A binder for this site on a bacterial non-heme chloroperoxidase had to cover a surface of mixed chemistry, where greasy side chains and bare glycine backbone lay among acids and hydroxyl groups that are costly to pull out of water. All the structures and effects on binding described here came from a predictive model, not from the bench.

The target sequence was: MPYIKTRDGTDLYVKDWGSGRPVVLVHGWPLSADSWDAQAMALADAGFRAIAYDRRGFGRSGQPWNGYDYDTLSDDLADVLDQTGAGQDATLIGFSMGGGEVARYMSRHDGKGVIGAGLISSVVPYMLKTEDNPDGVPEETLQSIADGIKKDRYGFFPGFFQDFFGVGFISSPVSSETVDWACQVTNQAGLRGILKCAESFGHTDFRGDLPAFRVPTLIVHGTSDKTVPIDASGRAAAKGISQSQLVEYDGAPHGLTVTESDRFTGDLLTFLGR

The starting design, a 71-residue minibinder, was: GRVLTGEEYVAHIEAKRLNYYFFKALDNLLKVLEASDDGDGVYSDGDIERARRDFIAAASDLLSYLREHYG

A model of the two together, with the target as the first chain:
Amino acid sequence: MPYIKTRDGTDLYVKDWGSGRPVVLVHGWPLSADSWDAQAMALADAGFRAIAYDRRGFGRSGQPWNGYDYDTLSDDLADVLDQTGAGQDATLIGFSMGGGEVARYMSRHDGKGVIGAGLISSVVPYMLKTEDNPDGVPEETLQSIADGIKKDRYGFFPGFFQDFFGVGFISSPVSSETVDWACQVTNQAGLRGILKCAESFGHTDFRGDLPAFRVPTLIVHGTSDKTVPIDASGRAAAKGISQSQLVEYDGAPHGLTVTESDRFTGDLLTFLGR
Amino acid sequence: GRVLTGEEYVAHIEAKRLNYYFFKALDNLLKVLEASDDGDGVYSDGDIERARRDFIAAASDLLSYLREHYG
């Protein structure tokens, strides 16, 4: 069954590969479950049940007008766990924005059924620069992202994905076809969901969610991540989660699940006990 | 890594957009030139000239922008 229906009636597309202990993969903005395919295949080959779903507003999922707050987004994760039968012995892995669903699930749903967590290039704990979060991203920068998308999302995202994948002016760790793929996925997502999710991951404070991580937690972050600065995110999350292990990928960009795919897949499998 | 301000971010993203088009134009030019060396007739002289012009335009746009905004 490729769809589950959330408690507010939104259809979510689910990919469910392999068998064994469930590993649930939550994609980043503005992509889809397909961004996890390399890891999902490796997990399935290694004897895990890899579950990845399209967030509301994205990919093949429904595009409701509302429900892009992290309470609703974490309720969607809970509905996926429940309706796939993966709510026992689950490991939740969130990339970028998707780390926020994981964090809010741990606090809002008391980590029900979860035995491990992963925060990968994640926005957790707090992206916004404030007086008490000085390493964050300035409000005006977040507004420039939103304004650029509103003005011409088709012209905005090619440049965004250059930083995302660490494409330099004389070198690229990915093919131009990889960037084209990311743009194509993004262009099919709902404009409402893209904008509302950017507002949500940019402004939601997850610092209060960190104590709820009472399971082994893998934190992976690239030191050259220009989208989600490591000091406000991976490093700060590691300070707030006592059962965490922080792995910094020196020189890696935001999209390290792609640019460092073999290394990341290996580290993920090691974390899972393989 | 220094976090960019709004104005710095706008300039940075535009430079990255021009870089994306530069590499696409370069890739297309190389494809067209390689195919025409074999004389297989897939690309006309007009196709080759258009690929050259597109690459030169993309390269000029990127370099001009970098000079203006980054010295």
């Amino acid at each position: 069954m490729p769809y589950i229906k959330t408690r507010d009636g939104t259809d979510l597309y689910v990919k469910d590969w392999g068998s064994g202990r469930p590993v649930v993969l939550v994609h980043g903005w503005p992509l889809s479950a397909d961004s996890w395919d390399a890891q999902a295949m490796a997990l399935a080959d290694a004897g895990f049940r890899a579950i990845a779903y399209d967030r509301r507003g994205f990919g093949r999922s429904g595009q409701p007008w509302n429900g892009y707050d992290y309470d609703t987004l974490s309720d969607d994760l809970a509905d996926v766990l429940d309706q796939t039968g993966a709510g026992q012995d689950a490991t939740l892995i969130g990339f970028s924005m998707g780390g926020g669903e994981v964090a809010r699930y741990m606090s809002r749903h008391d980590g029900k059924g979860v035995i491990g967590a992963g925060l990968i290039s994640s926005v957790v704990p707090y992206m916004l620069k404030t007086e008490d979060n000085p390493d964050g991203v300035p409000e005006e920068t977040l507004q420039s992202i939103a304004d650029g998308i509103k003005k011409d999302r088709y012209g905005f995202f090619p440049g965004f994905f250059q930083d995302f994948f660490g494409v330099g002016f004389i070198s690229s760790p990915v093919s131009s076809e990889t960037v084209d793929w990311a743009c194509q996925v993004t262009n099919q997502a709902g404009l409402r969901g893209i904008l509302k999710c950017a507002e949500s991951f940019g402004h939601t404070d997850f610092r209060g969610d960190l104590p709820a991580f009472r399971v082994p937690t893998l934190i992976v972050h690239g030191t050259s991540d220009k989208t989600v600065p490591i000091d406000a995110s991976g490093r700060a999350a590691a300070k707030g989660i006592s059962q965490s292990q922080l792995v910094e990928y020196d020189g890696a960009p935001h999209g390290l699940t792609v640019t460092e795919s073999d290394r990341f897949t290996g580290d993920l499998l090691t974390f899972l006990g393989r | 890594g220094r976090v960019l301000t709004g104005e710095e971010y706008v300039a940075h993203i535009e430079a990255k957009r021009l870089n994306y088009y530069f590499f696409k134009a370069l890739d297309n030019l190389l494809k067209v030139l390689e195919a025409s060396d074999d004389g297989d007739g897939v690309y006309s002289d007009g196709d080759i000239e258009r690929a050259r012009r597109d690459f030169i335009a993309a390269a000029s746009d990127l370099l001009s922008y970098l000079r203006e905004h980054y010295g």

The binder's opening loop and first helix made most of the contacts, while L62 and L66 of its second helix met the target's F169. Each mutant was compared with its parent, the best design up to that point.

Changing V to K at position 10 and R to A at position 17 was predicted to be tolerated. In the first helix, position 10 only grazed the target's S144 with either side chain. R17 had rested against the target's G155, which the short alanine merely brushed, suggesting that this contact was dispensable. The parent stayed.

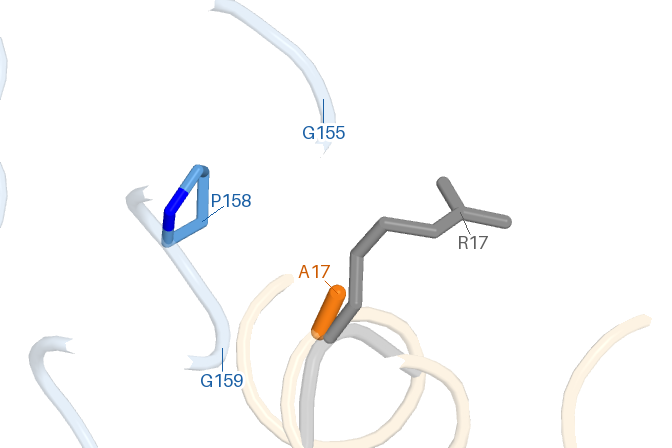
R to A at position 17 near the target's G155, P158 and G159, with the old side chain gray, the new one orange and target residues blue. Only one of the repeated predictions is pictured each time, with dashes for its possible hydrogen bonds; only those that persist from model to model count as bonds in the text.

With R to Q at position 17 and Y to F at position 21, predicted affinity fell. Q17 added a hydrogen bond to the backbone of the target's G155, and F21 gave up the tyrosine's faint touch on P158. A new salt bridge also joined binder K31 to target E177. These contacts did not explain the decline, and neither edit was kept.

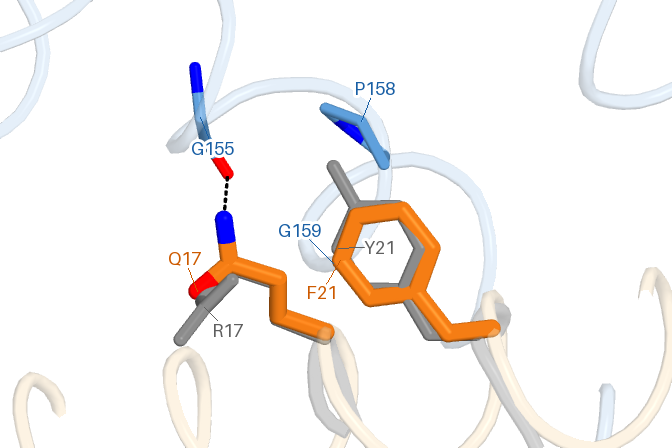
R to Q at position 17 and Y to F at position 21, with the target's G155, P158 and G159.

An edit of L to E at position 33 left predicted affinity about the same. Neither side chain engaged the target from this part of the first helix, and the parent was retained.

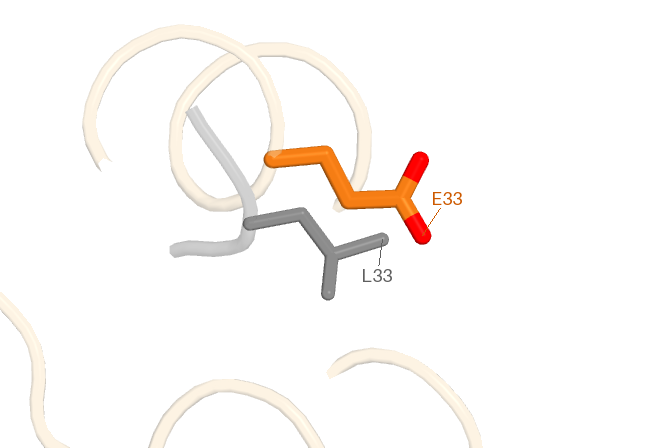
L to E at position 33, with no target residue near enough to draw.

Replacing L with K at position 26 was predicted to boost binding. Neither residue held a lasting contact with the target, but binder F23 now reached the target's S171 and S172, and the backbone of binder G6 gained a hydrogen bond to S144. The benefit may have been indirect, through a shift in how the first helix sat. This mutant became the parent.

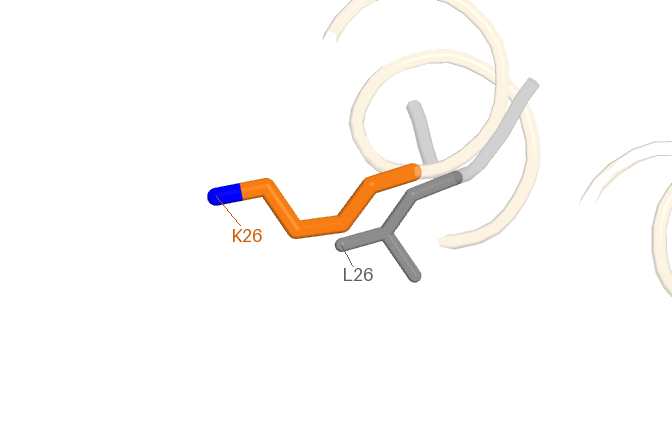
L to K at position 26, with no target residue in drawing range.

The mutant with F to H at position 23 was expected to bind about as well as its parent. The phenyl ring had spread over the target's loop at V167, G168, F169, S171 and S172. The smaller, polar histidine kept V167 and hydrogen bonded to the backbone of G168, perhaps making up for the lost packing. The parent was unchanged.

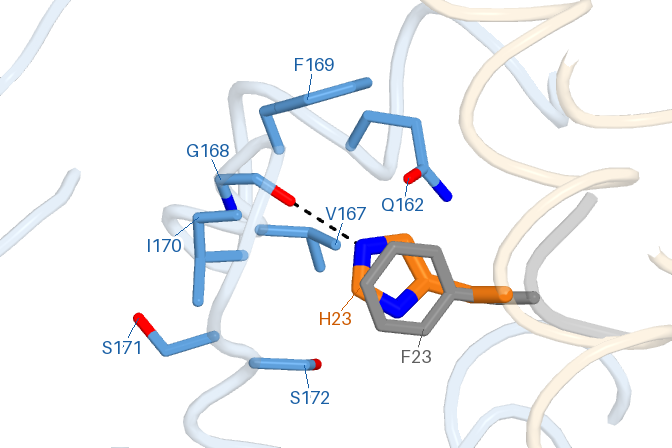
F to H at position 23 beside the target's Q162 and the loop from V167 to S172.

Together, Y to I at position 20 and L to A at position 62 were predicted to be severely damaging. Binder Y20 had lain against the target's P158, Q162 and V179 while hydrogen bonding to D180, and binder L62 had leaned on F169. Isoleucine offered neither ring nor hydroxyl, and alanine little reach. The mutant could not be placed reliably on the target, so the loss could not be traced to either edit. Both were dropped.

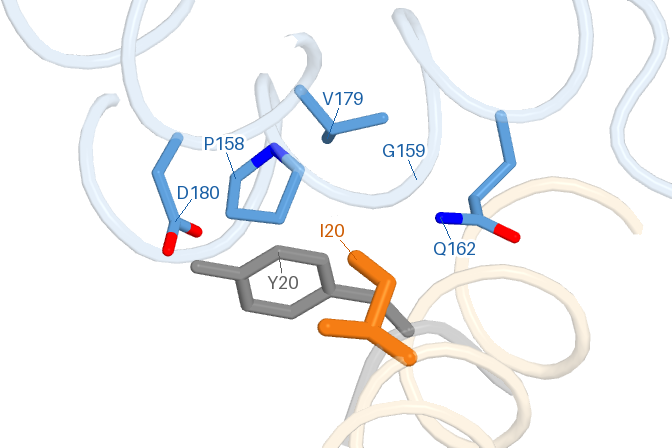
Y to I at position 20 among the target's P158, Q162, V179 and D180.

Predicted affinity rose with K to M at position 16 and F to H at position 23. H23 behaved as before, and because it had been neutral alone on the same parent, the gain pointed to M16. The lysine had formed a salt bridge with the target's D163 and a hydrogen bond to the V167 backbone, but it also lay near the like-charged K226. Methionine kept the contacts with G159 and Q162 and added F169. Shedding a partly buried, repelled charge probably outweighed the lost polar bonds. Both edits were carried forward.

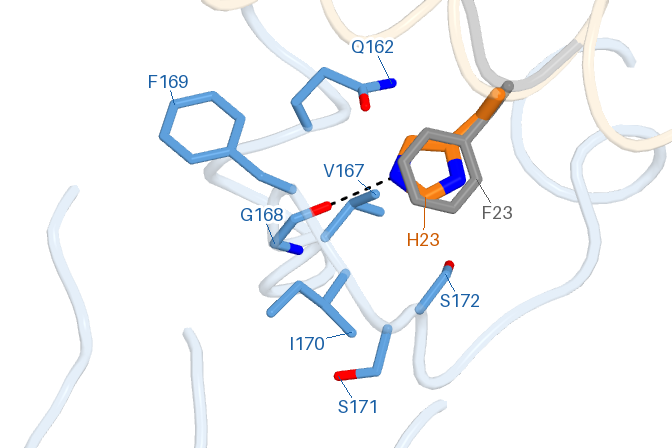
F to H at position 23, with the target's V167, G168, F169 and their neighbours.

The mutant carrying N to S at position 19 and R to I at position 52 was expected to be a weaker binder. Serine preserved the asparagine's hydrogen bonds to the target's Q162 and G168 backbone, and position 52, in the second helix, remained off the interface. Binder I13, however, lost the target's G159 and F160, hinting that the first helix had loosened. The parent stood.

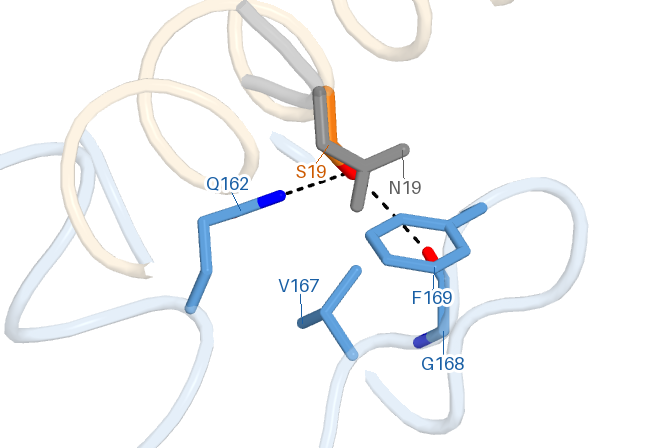
N to S at position 19 near the target's Q162, V167, G168 and F169.

Editing V to L at position 3 and L to F at position 62 was predicted to diminish binding. In the opening loop, L3 met the same target residues as the valine: V137, P138 and P229. F62 still touched the target's F169, and binder F22 joined it, but M16, N19 and L66 all lost hold of that ring. The bulkier F62 may have disturbed the fit there, though it was not tested alone. Neither edit was adopted.

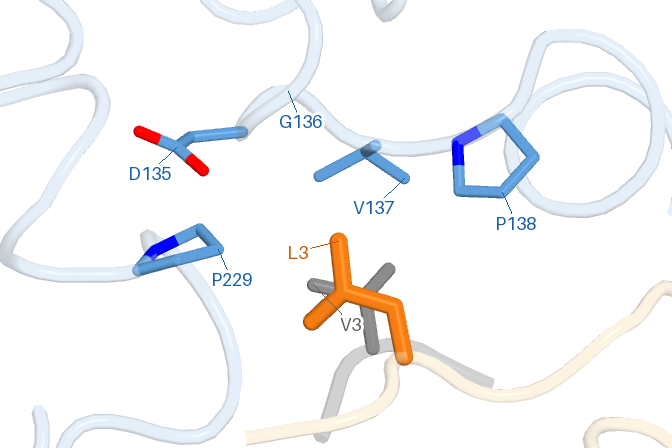
V to L at position 3 against the target's V137, P138 and P229.

Predicted affinity fell sharply with M to L at position 16 and N to Y at position 19. The branched leucine touched the target's acidic D163 in place of F169. Tyrosine lay against V167 and F169 but forfeited the hydrogen bonds to Q162 and G168, which even serine had kept. Either edit could have spoiled the fit, and the parent remained.

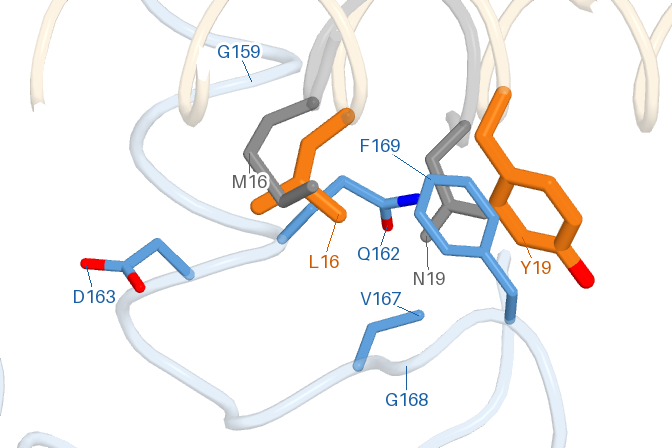
M to L at position 16 and N to Y at position 19, with the target's Q162, D163, G168 and F169.

Changing Y to R at position 9 and K to L at position 26 was expected to reduce affinity greatly. Binder Y9 had covered the target's T141, I145 and F156, whereas the charged arginine reached only T141 and S144, abandoning the hydrophobic residues. The binder's opening loop also lost its grip on V137, P229 and T141. Since L26 undid an earlier gain, R9 could not take all the blame. Both edits were discarded.

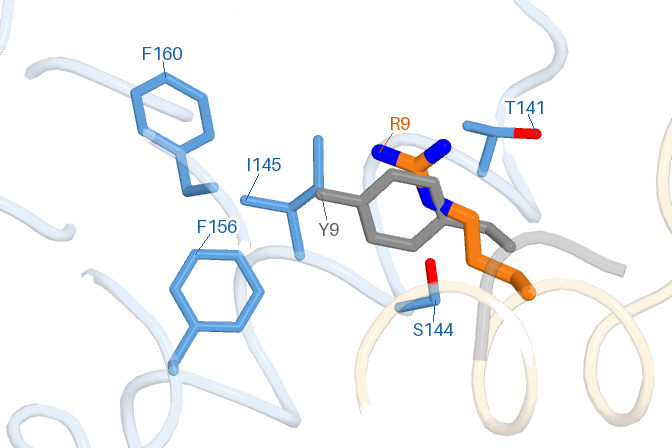
Y to R at position 9 near the target's T141, S144, I145 and F156.

The combination of R to K at position 17 and L to I at position 62 was predicted to be damaging. K17 still met the target's G155 and I62 still met F169, but binder I13 slipped off G159 and F160. New hydrogen bonds from binder G6 and N19 apparently did not compensate. Even conservative edits seemed able to shift the first helix, and the parent was kept.

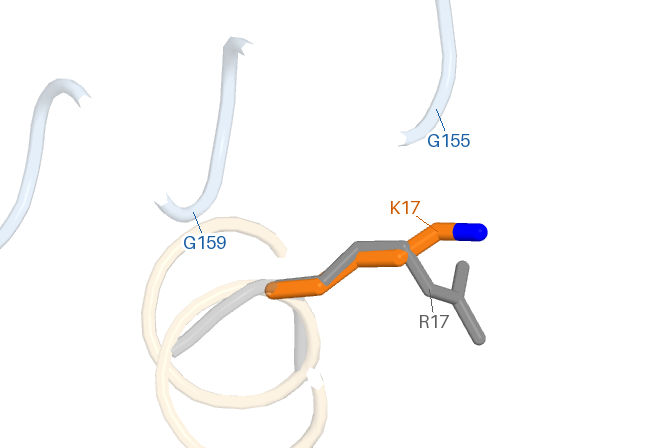
R to K at position 17 beside the target's G155 and G159.

On its own, L to F at position 66 was expected to reduce affinity. The leucine had touched the target's F169 from the second helix. Phenylalanine did not, and binder M16 and N19 lost that contact too, suggesting that a rigid ring fitted this cluster poorly. L66 stayed.

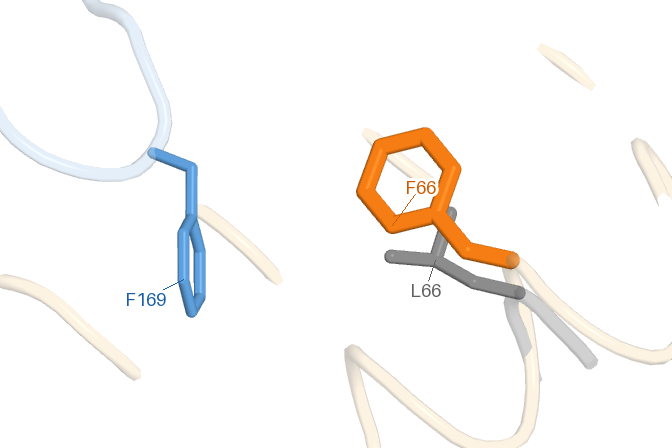
L to F at position 66 near the target's F169.

The edits T to N at position 5 and A to K at position 11 were predicted to be advantageous. T5 had only skimmed the target's E140 and T141, whereas N5 settled against E140, and the backbone of binder G6 gained a hydrogen bond to T141. K11, in the first helix, made no lasting target contact. A better-seated loop was a plausible cause, though neither edit was isolated. This mutant became the parent.

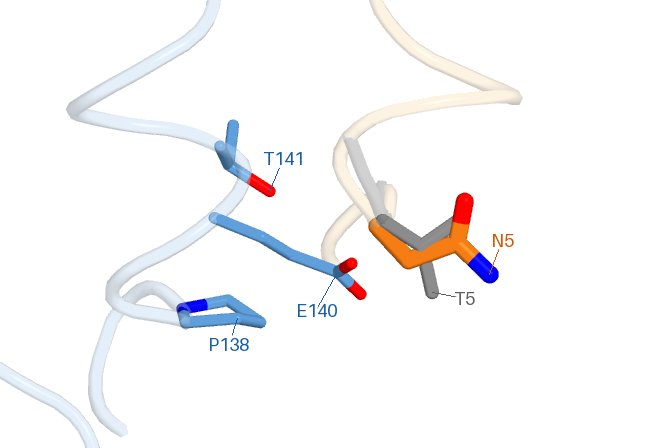
T to N at position 5, with the target's P138, E140 and T141.

With I to F at position 13 and L to A at position 63, the mutant was expected to be a much weaker binder. I13 had nestled against the target's F156, G159 and F160. The larger ring lost F160, and binder Y9 came away from F156. Position 63 did not contact the target, but alanine there may have weakened the binder's own core. Neither edit was kept.

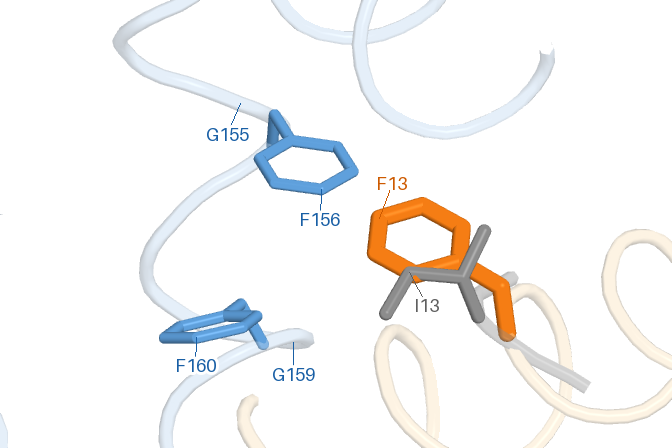
I to F at position 13 among the target's G155, F156, G159 and F160.

The best design overall carried N5, K11, M16, H23 and K26, and was predicted to bind far better than the start, with a confidently modelled interface.

Its sequence was: GRVLNGEEYVKHIEAMRLNYYFHKAKDNLLKVLEASDDGDGVYSDGDIERARRDFIAAASDLLSYLREHYG

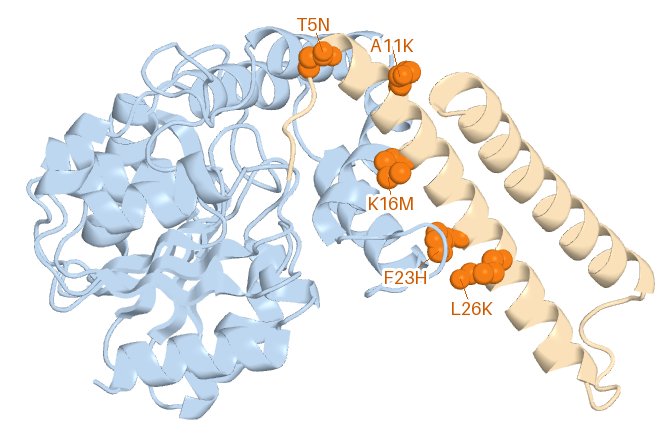
The final complex, with the target pale blue, the binder pale orange and the side chains that differ from the start as orange spheres.

The predictions favored a first helix with closely fitted hydrophobic side chains: Y9 over the target's I145 and F156, I13 against F156 and F160, and a flexible, uncharged M16 by G159 and Q162. Beside these they favored a small hydrogen-bonding residue at binder position 19 for the target's Q162 and G168, and Y20 reaching D180, although the evidence for positions 9, 13, 19 and 20 came from paired edits. Binder position 23 accepted either F or H, and lysine was preferred to leucine at 26. In the opening loop, the best model had V3 on the target's V137, P138 and P229, N5 against E140, and backbone hydrogen bonds to T141 and S144. In the second helix, the predictions favored keeping leucine at 62 and 66. They argued against bulkier rings around the target's F169, a positive charge near its K226, and edits that pulled the first helix away from F156 and F160.